The target is a DUF5919 domain-containing protein from Micromonospora coxensis.

Target sequence: MAELQQRIREGVDVRFLVLNPRSPHVEATAREFMISTVQLREENRLHLRSLIDLRDFSLACEAGSARPGSVAIRLYDAPPRMRSYSFDQPDGTSFFVPYLNRSPSRPLPVFEARNDAAVAQRYLAAIENLWSAPDTVTAEAFLAQDPSYL

Starting minibinder: KKKIFLFLPPPRHLNPDDLEDSDDIEDFLNSDVDPDVKKSRKLFAHLFFFFYYGIDFDDFDKFPSLEVIRVN

Co-folded model of the target and the binder:
Amino acid sequence: MAELQQRIREGVDVRFLVLNPRSPHVEATAREFMISTVQLREENRLHLRSLIDLRDFSLACEAGSARPGSVAIRLYDAPPRMRSYSFDQPDGTSFFVPYLNRSPSRPLPVFEARNDAAVAQRYLAAIENLWSAPDTVTAEAFLAQDPSYL
Amino acid sequence: KKKIFLFLPPPRHLNPDDLEDSDDIEDFLNSDVDPDVKKSRKLFAHLFFFFYYGIDFDDFDKFPSLEVIRVN
């Protein structure tokens, strides 16, 4: 988190896309990862808390006359298929972690690609489509419907 | 101008039994790659372990194994 805060101080915009804990896909996802739905939802809540704290960090920097990057958080409603960590778009590097069915708790392989590589552009475009999907909600909208969630 | 986008799927809590004496993380971070890639790898490691395993990368001396495959 400190490293991400430093990038935000430097003016880097950050977007987060996380599974909506109210999604009907939560139960199937817990089964695929061989964890309980209670654990999955609790960890989602803790992550969302940390992301909101990061957004508040950016807002505090801006109030102090800094020119920080923005923090945007959205919650998607689709089956999770992968993780990705994309840095310094459009010039930088992305890391993609596709899920495997019925995988044990062992680490999954990570694919590293330059953002300008064709394979990276295909995954990034799909993730952008999910970010912009009609069922994807902002964290602000989600918390307005459930103010005590955090 | 520069942007970070993290697609964070369902998290997984770290099982202590998954921690290994592996050099994978050190080898990944210390590889002879372009400086911008090296910076991204460091940030990736911190975020990957935080959001997937719930661990602070700086507080741990053993990690789950990591297999990274570079693609064109």

Every structure here is predicted, and every binding outcome is computed from those modelled interfaces rather than measured.

## Round 1: position 46

We begin with H to K at position 46, in the binder's second helix, where the histidine rests against the target's E3. Predicted binding is essentially unchanged. The lysine keeps that contact and adds a salt bridge to E3, but such pairs often gain little when water competes for the charges. The starting sequence remains our working design.

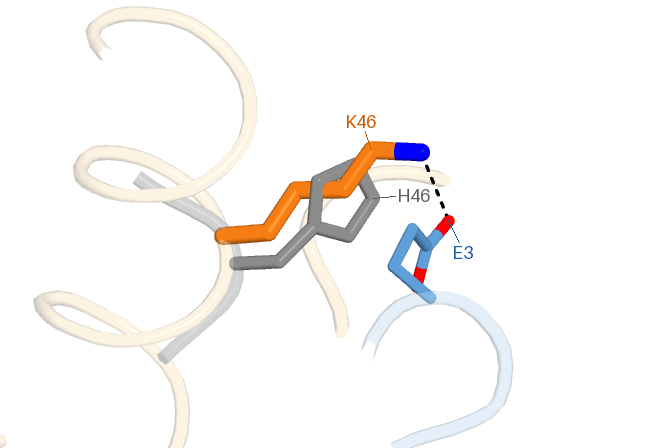
H to K at position 46 beside target E3, with the old side chain gray, the new one orange and target residues blue. Dashes in these pictures mark polar contacts in a single prediction; the text follows the consensus of the predictions, so the two can differ.

## Round 2: position 70

Next comes R to I at position 70, on the binder's second strand. The arginine forms a salt bridge with target E112. The variant ranks about level, and we set it aside. Isoleucine still lies against E112 without pairing with its charge, so this particular bridge seems dispensable.

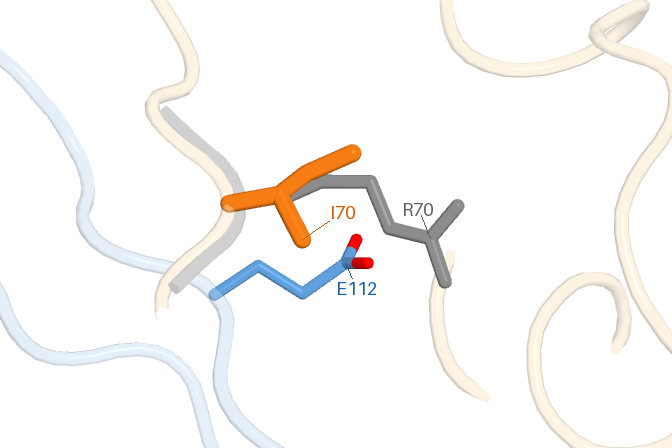
R to I at position 70, with target E112.

## Round 3: position 28

In the binder's first helix, we try F to W at position 28, whose ring meets target F95. Computed binding holds steady. Tryptophan touches the same residue and finds no new partner, so the larger ring appears to add nothing. We keep phenylalanine.

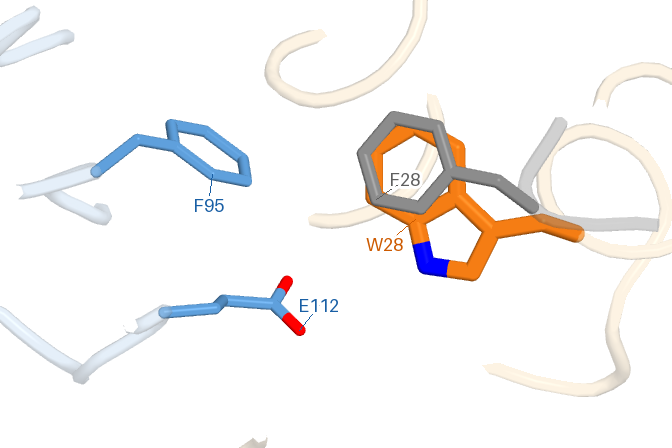
F to W at position 28, with target F95 and E112.

## Round 4: position 68

Back on the second strand, the replacement is V to G at position 68. This valine sits against target V110. Predicted binding is far weaker, and the valine stays.

Glycine only grazes target P109, V110 and F111. Yet the V110 contact also vanished in rounds 2 and 3 without a penalty, so there is probably more to it. Valine favors a strand, while flexible glycine may loosen the stretch whose backbone pairs with the target.

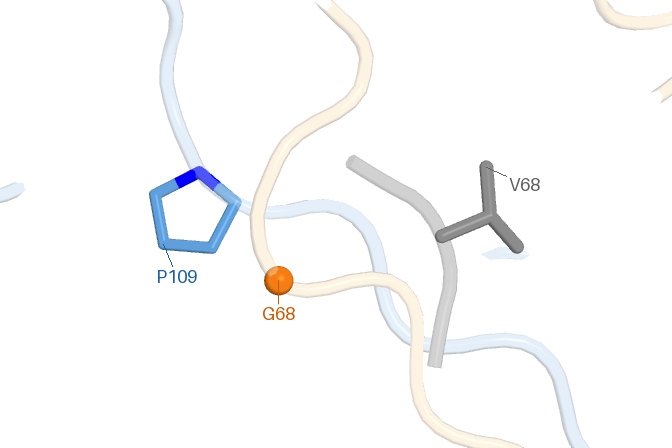
V to G at position 68 near target P109, with the old binder laid onto the new pose.

## Round 5: positions 9 and 71

This round combines P to R at position 9 with V to I at position 71, both in binder loops. The proline touches target M82, R83 and Y99, while the valine touches F111 and shares a backbone hydrogen bond with E112. The pair leaves the ranking about where it was and is not kept. Arginine trades target M82 for F33, and isoleucine additionally reaches V119. Both may be tolerated, or their effects may cancel.

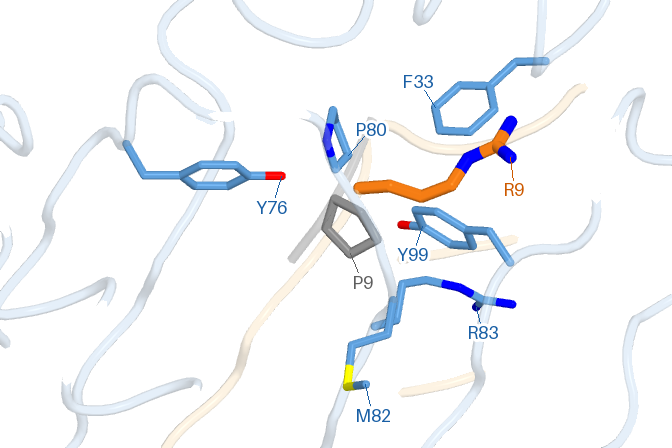
P to R at position 9, with target residues including F33, M82, R83 and Y99.

## Round 6: position 41

Now take R to A at position 41, in the second helix. The arginine leans on target F95 and forms a salt bridge with E112. This replacement is expected to reduce affinity, so we retain arginine. Alanine still touches F95 but cannot pair with the acid. Set beside round 2, this suggests that two bridges to the same target residue can differ in value, although the lost bulk may also matter.

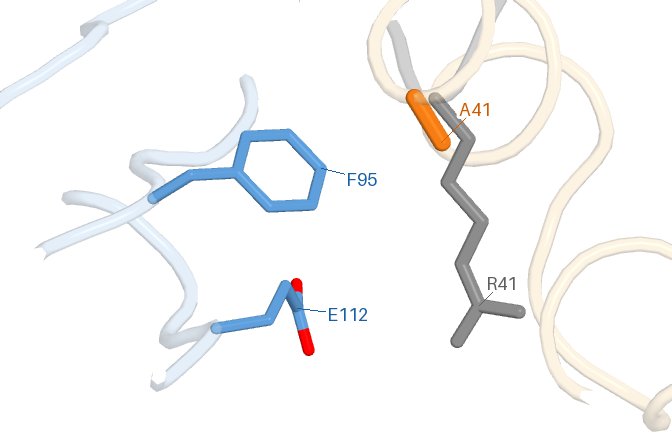
R to A at position 41, with target F95 and E112.

## Round 7: position 8

On the binder's first strand, we make L to F at position 8. The leucine contacts target F16 and Y85, and its backbone bonds to L17. Predicted binding stays much the same. Phenylalanine preserves all of this and reaches target V18 too, suggesting room for a larger hydrophobic group but little reward. Leucine remains.

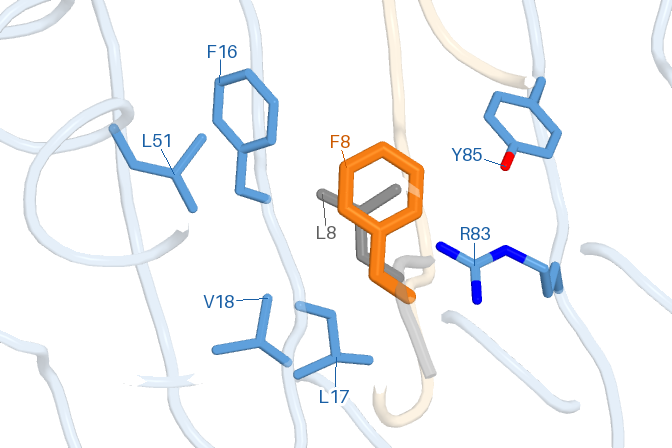
L to F at position 8, with target residues including F16, L17, V18 and Y85.

## Round 8: positions 2 and 67

Here we pair K to M at position 2 with E to D at position 67, one on each strand. The lysine touches target D88 and makes a backbone hydrogen bond with D13; the glutamate's backbone bonds to V110. The variant ranks alongside the working design, which stands. Methionine adds a contact with target V12, and both backbone bonds survive. That may explain the tolerance, since many side chains can support the same strand pairing.

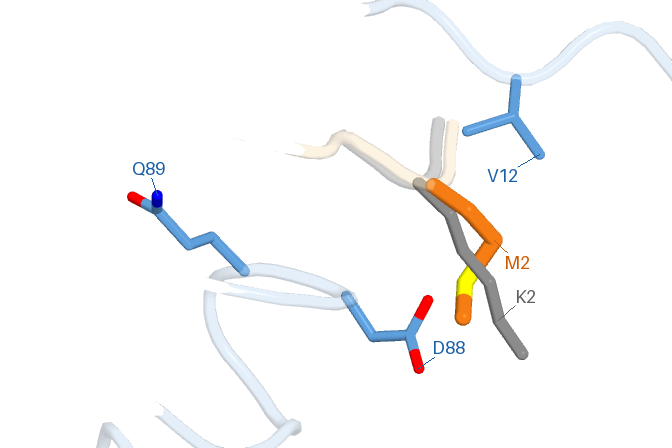
K to M at position 2, with target V12, D88 and Q89.

## Round 9: positions 44 and 46

The second helix receives F to N at position 44 and H to Y at position 46. The phenylalanine nestles among target Y85, F87, F95 and V110, and the histidine touches E3. Computed binding goes down sharply, and we discard the pair.

The variant cannot be placed reliably on the target, so there are no new contacts to interpret. A small polar asparagine in that hydrophobic patch is the likelier cause, but we cannot separate it from the tyrosine.

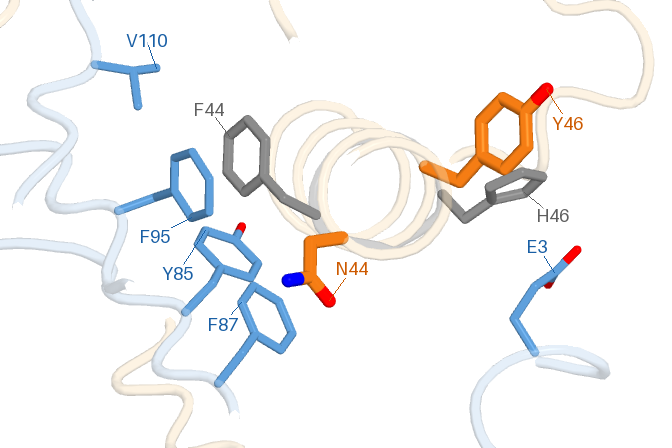
F to N at position 44 and H to Y at position 46 near target E3, Y85, F87, F95 and V110, with the variant laid onto the earlier design's pose.

## Round 10: position 11

In the loop after the first strand, we try P to S at position 11. The proline lies against target E43 and H47. Predicted binding is stronger, and this becomes the working design.

Serine makes a hydrogen bond to E43, something proline has no donor for. Elsewhere, binder F7 and F48 gain contact with target R83, and F48 also reaches V97. The likely benefit is a polar partner for the glutamate, perhaps helped by a small resettling of the interface.

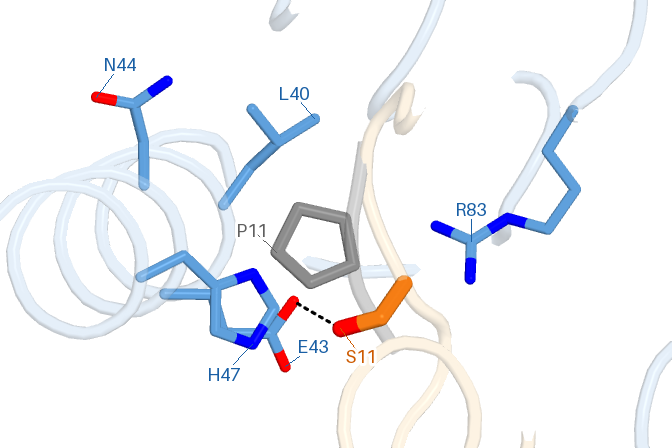
P to S at position 11, with target L40, E43, N44, H47 and R83.

## Round 11: position 39

We next reverse a charge with K to E at position 39, in the second helix. The lysine touches target R7, placing positive charges close together. Computed binding hardly moves. Glutamate does form a salt bridge with R7, but as in round 1, better charge matching brings no clear gain, possibly because water screens the pair. We carry on with lysine.

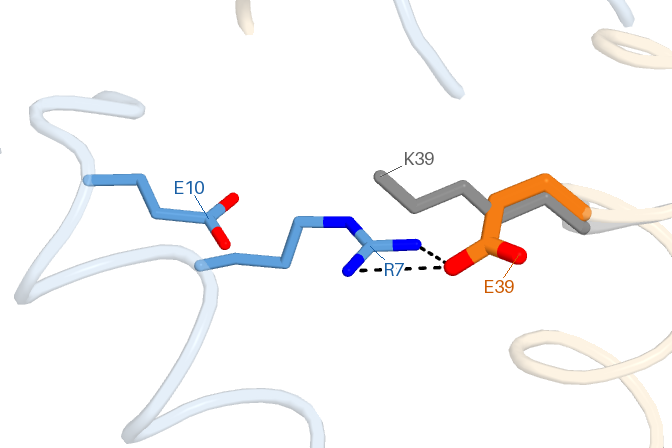
K to E at position 39, with target R7 and E10.

## Round 12: position 5

The replacement is F to M at position 5, on the first strand. The ring contacts target R15, L17, I127 and W131, and the backbone bonds to S86. Expected affinity is about the same, and the working design stands. Methionine loses L17 but keeps the rest, so a flexible hydrophobic chain seems an adequate substitute for the ring.

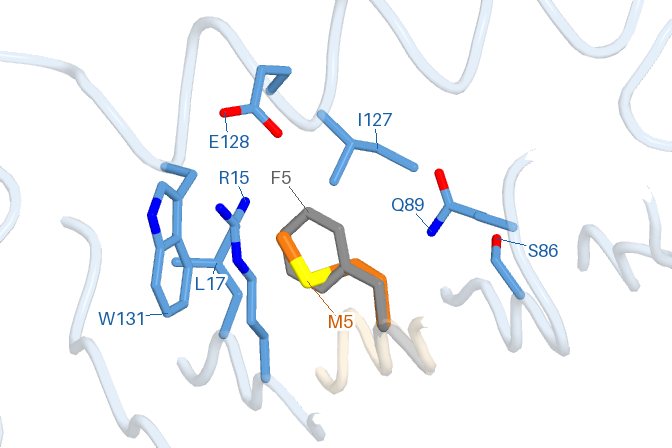
F to M at position 5, with target residues including R15, L17, S86, I127 and W131.

## Round 13: positions 44 and 51

This round makes F to L at position 44 and F to Y at position 51, both in the second helix. The first ring meets target Y85, F87, F95 and V110; the second meets M1, F16, H47 and L51. The variant ranks much lower and is dropped.

Leucine no longer reaches target V110, and tyrosine loses F16 and L51. Binder P9 also loses its contacts with target P80 and M82 and its backbone bond to R83. Leucine may underfill its site, or the tyrosine hydroxyl may fit poorly among hydrophobic neighbors; either or both could be responsible.

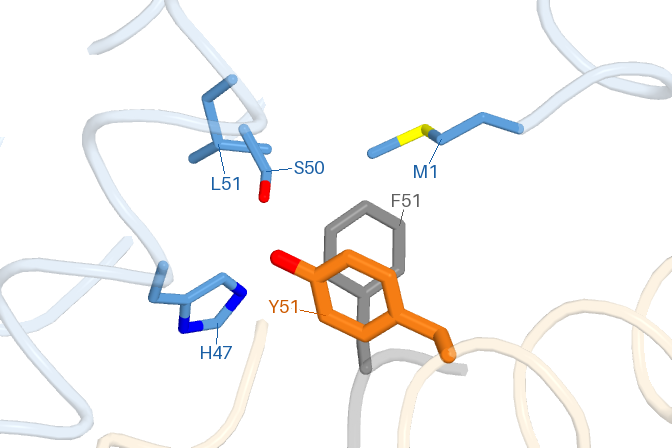
F to Y at position 51 near target M1, H47, S50 and L51, with the old binder laid onto the new pose.

## Round 14: positions 14 and 37

We combine L to Y at position 14, in a loop, with V to L at position 37, in the second helix. The leucine has no consistent target partner, and the valine only brushes target T93, E112 and R114. Together they are expected to enhance affinity, and both join S11 in the working design.

The new leucine settles against target T93, while the tyrosine still has no regular partner. Binder S40 gains a hydrogen bond to target D88 and F48 reaches V110, though some polar contacts disappear, including binder D36's bridge to target R114. Fuller packing along the helix is plausible, but neither replacement can be credited alone.

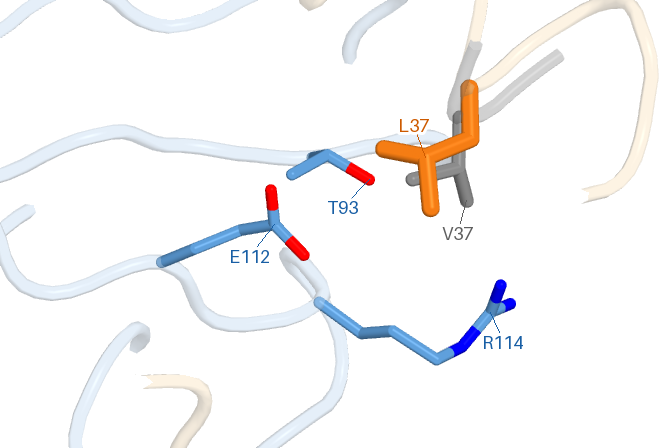
V to L at position 37, with target T93, E112 and R114.

## Round 15: position 10

Next is P to V at position 10, beside the binder's S11. This proline fits against target L19, T29, L40 and P80, with backbone hydrogen bonds to R83 and Y99. Computed binding goes down, so proline stays. Valine keeps those bonds and L40 and touches F33, but loses L19, T29 and P80. Binder P9 also loses its backbone bond to target R83. The proline ring probably both fills this site and shapes the loop.

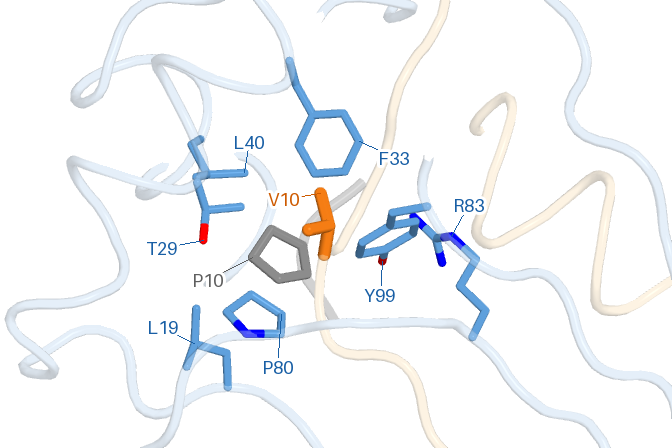
P to V at position 10, with target residues including L19, T29, F33, L40 and P80.

## Round 16: position 65

Just before the second strand, we try S to K at position 65, where the serine only skims target P107. The ranking is effectively unchanged, and we keep serine. Lysine makes equally faint contact, suggesting that this position contributes little to the interface.

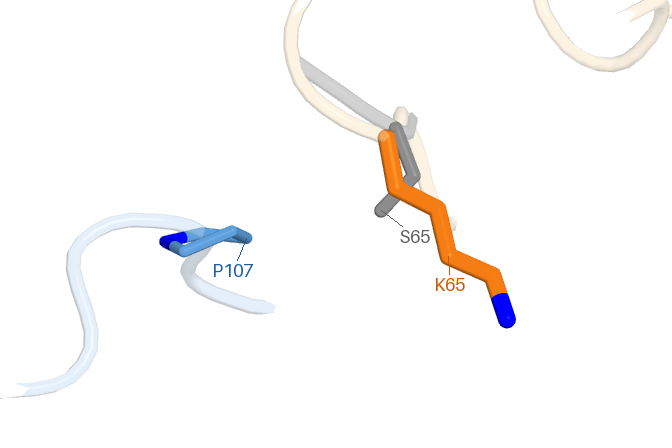
S to K at position 65, with target P107.

## Round 17: position 28

We revisit F to W at position 28, now with S11, Y14 and L37 in the binder. The phenylalanine still rests on target F95. This time predicted binding is weaker, and the replacement is not kept. Tryptophan maintains the F95 contact, while binder F48 loses target V110. The contacts do not clearly explain the difference from round 3, but a replacement's effect can depend on the sequence around it.

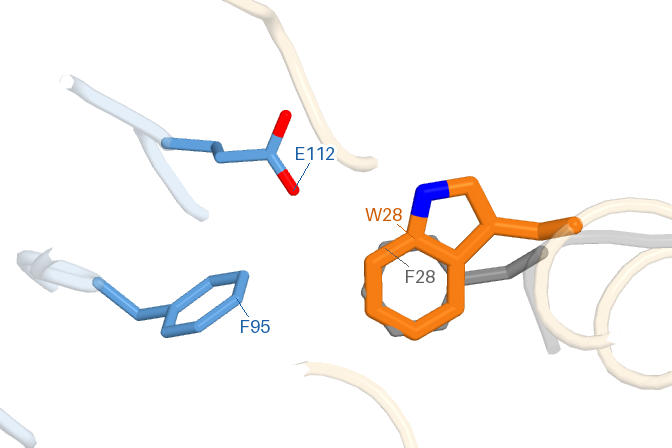
F to W at position 28, with target F95 and E112.

## Round 18: positions 10 and 68

Here P to V at position 10 comes with V to I at position 68. The proline contacts target L19, T29, L40 and P80 and bonds through its backbone to R83 and Y99; the valine touches V110. The combination ranks lower and is set aside. Isoleucine preserves the V110 contact, but V10 retains only L19. Given round 15, losing proline is the likely cause, and the isoleucine's own effect is unresolved.

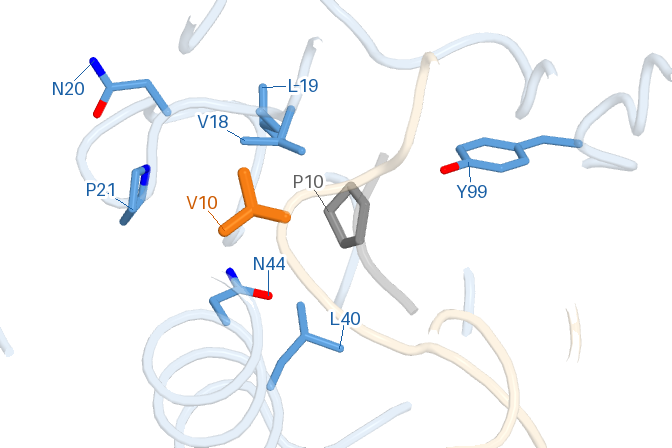
P to V at position 10, with target residues including L19, L40 and Y99.

## What the predictions favor

The best design is the one from round 14, carrying P to S at position 11, L to Y at position 14 and V to L at position 37. It ranks higher than the start, and its interface is predicted with confidence.

Final sequence: KKKIFLFLPPSRHYNPDDLEDSDDIEDFLNSDVDPDLKKSRKLFAHLFFFFYYGIDFDDFDKFPSLEVIRVN

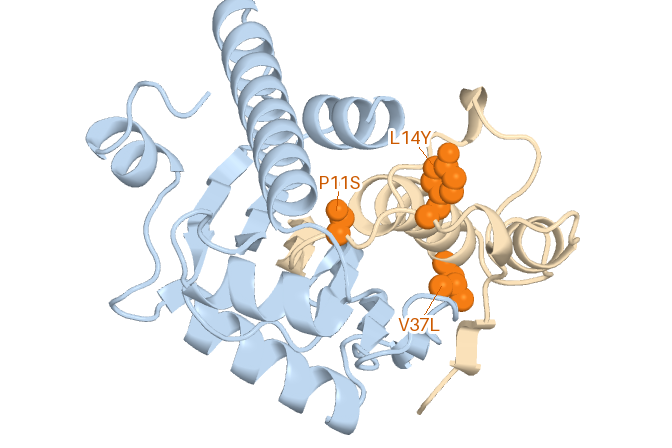
The final complex, with the target pale blue, the binder pale orange and side chains that differ from the start as orange spheres.

For this target, the predictions favor two binder strands paired through their backbones: positions 3 to 8 along target D13 to L17 and S84 to Q89, and positions 67 to 71 along V110 to E112. Hydrophobic side chains suit positions 4 to 8, with some freedom at 5 and 8. Position 68 suits a strand-forming residue such as valine.

In the binder's second helix, F44, L47 and F48 cover the hydrophobic surface around target Y85, and F51 lies against target M1, H47 and L51. Keep both F44 and F51, bearing in mind that they were only changed in double replacements. Keep R41 opposite target E112 and F28 against target F95. The loop favors proline at 10 and a small hydrogen-bond donor at 11, facing target E43. Y14 and L37 are supported as a pair.

The predictions argue against glycine at 68, alanine at 41, valine at 10 and, in the improved design, tryptophan at 28. They also give little reason to add salt bridges at 39 or 46, where matching the target's charge leaves computed binding unchanged.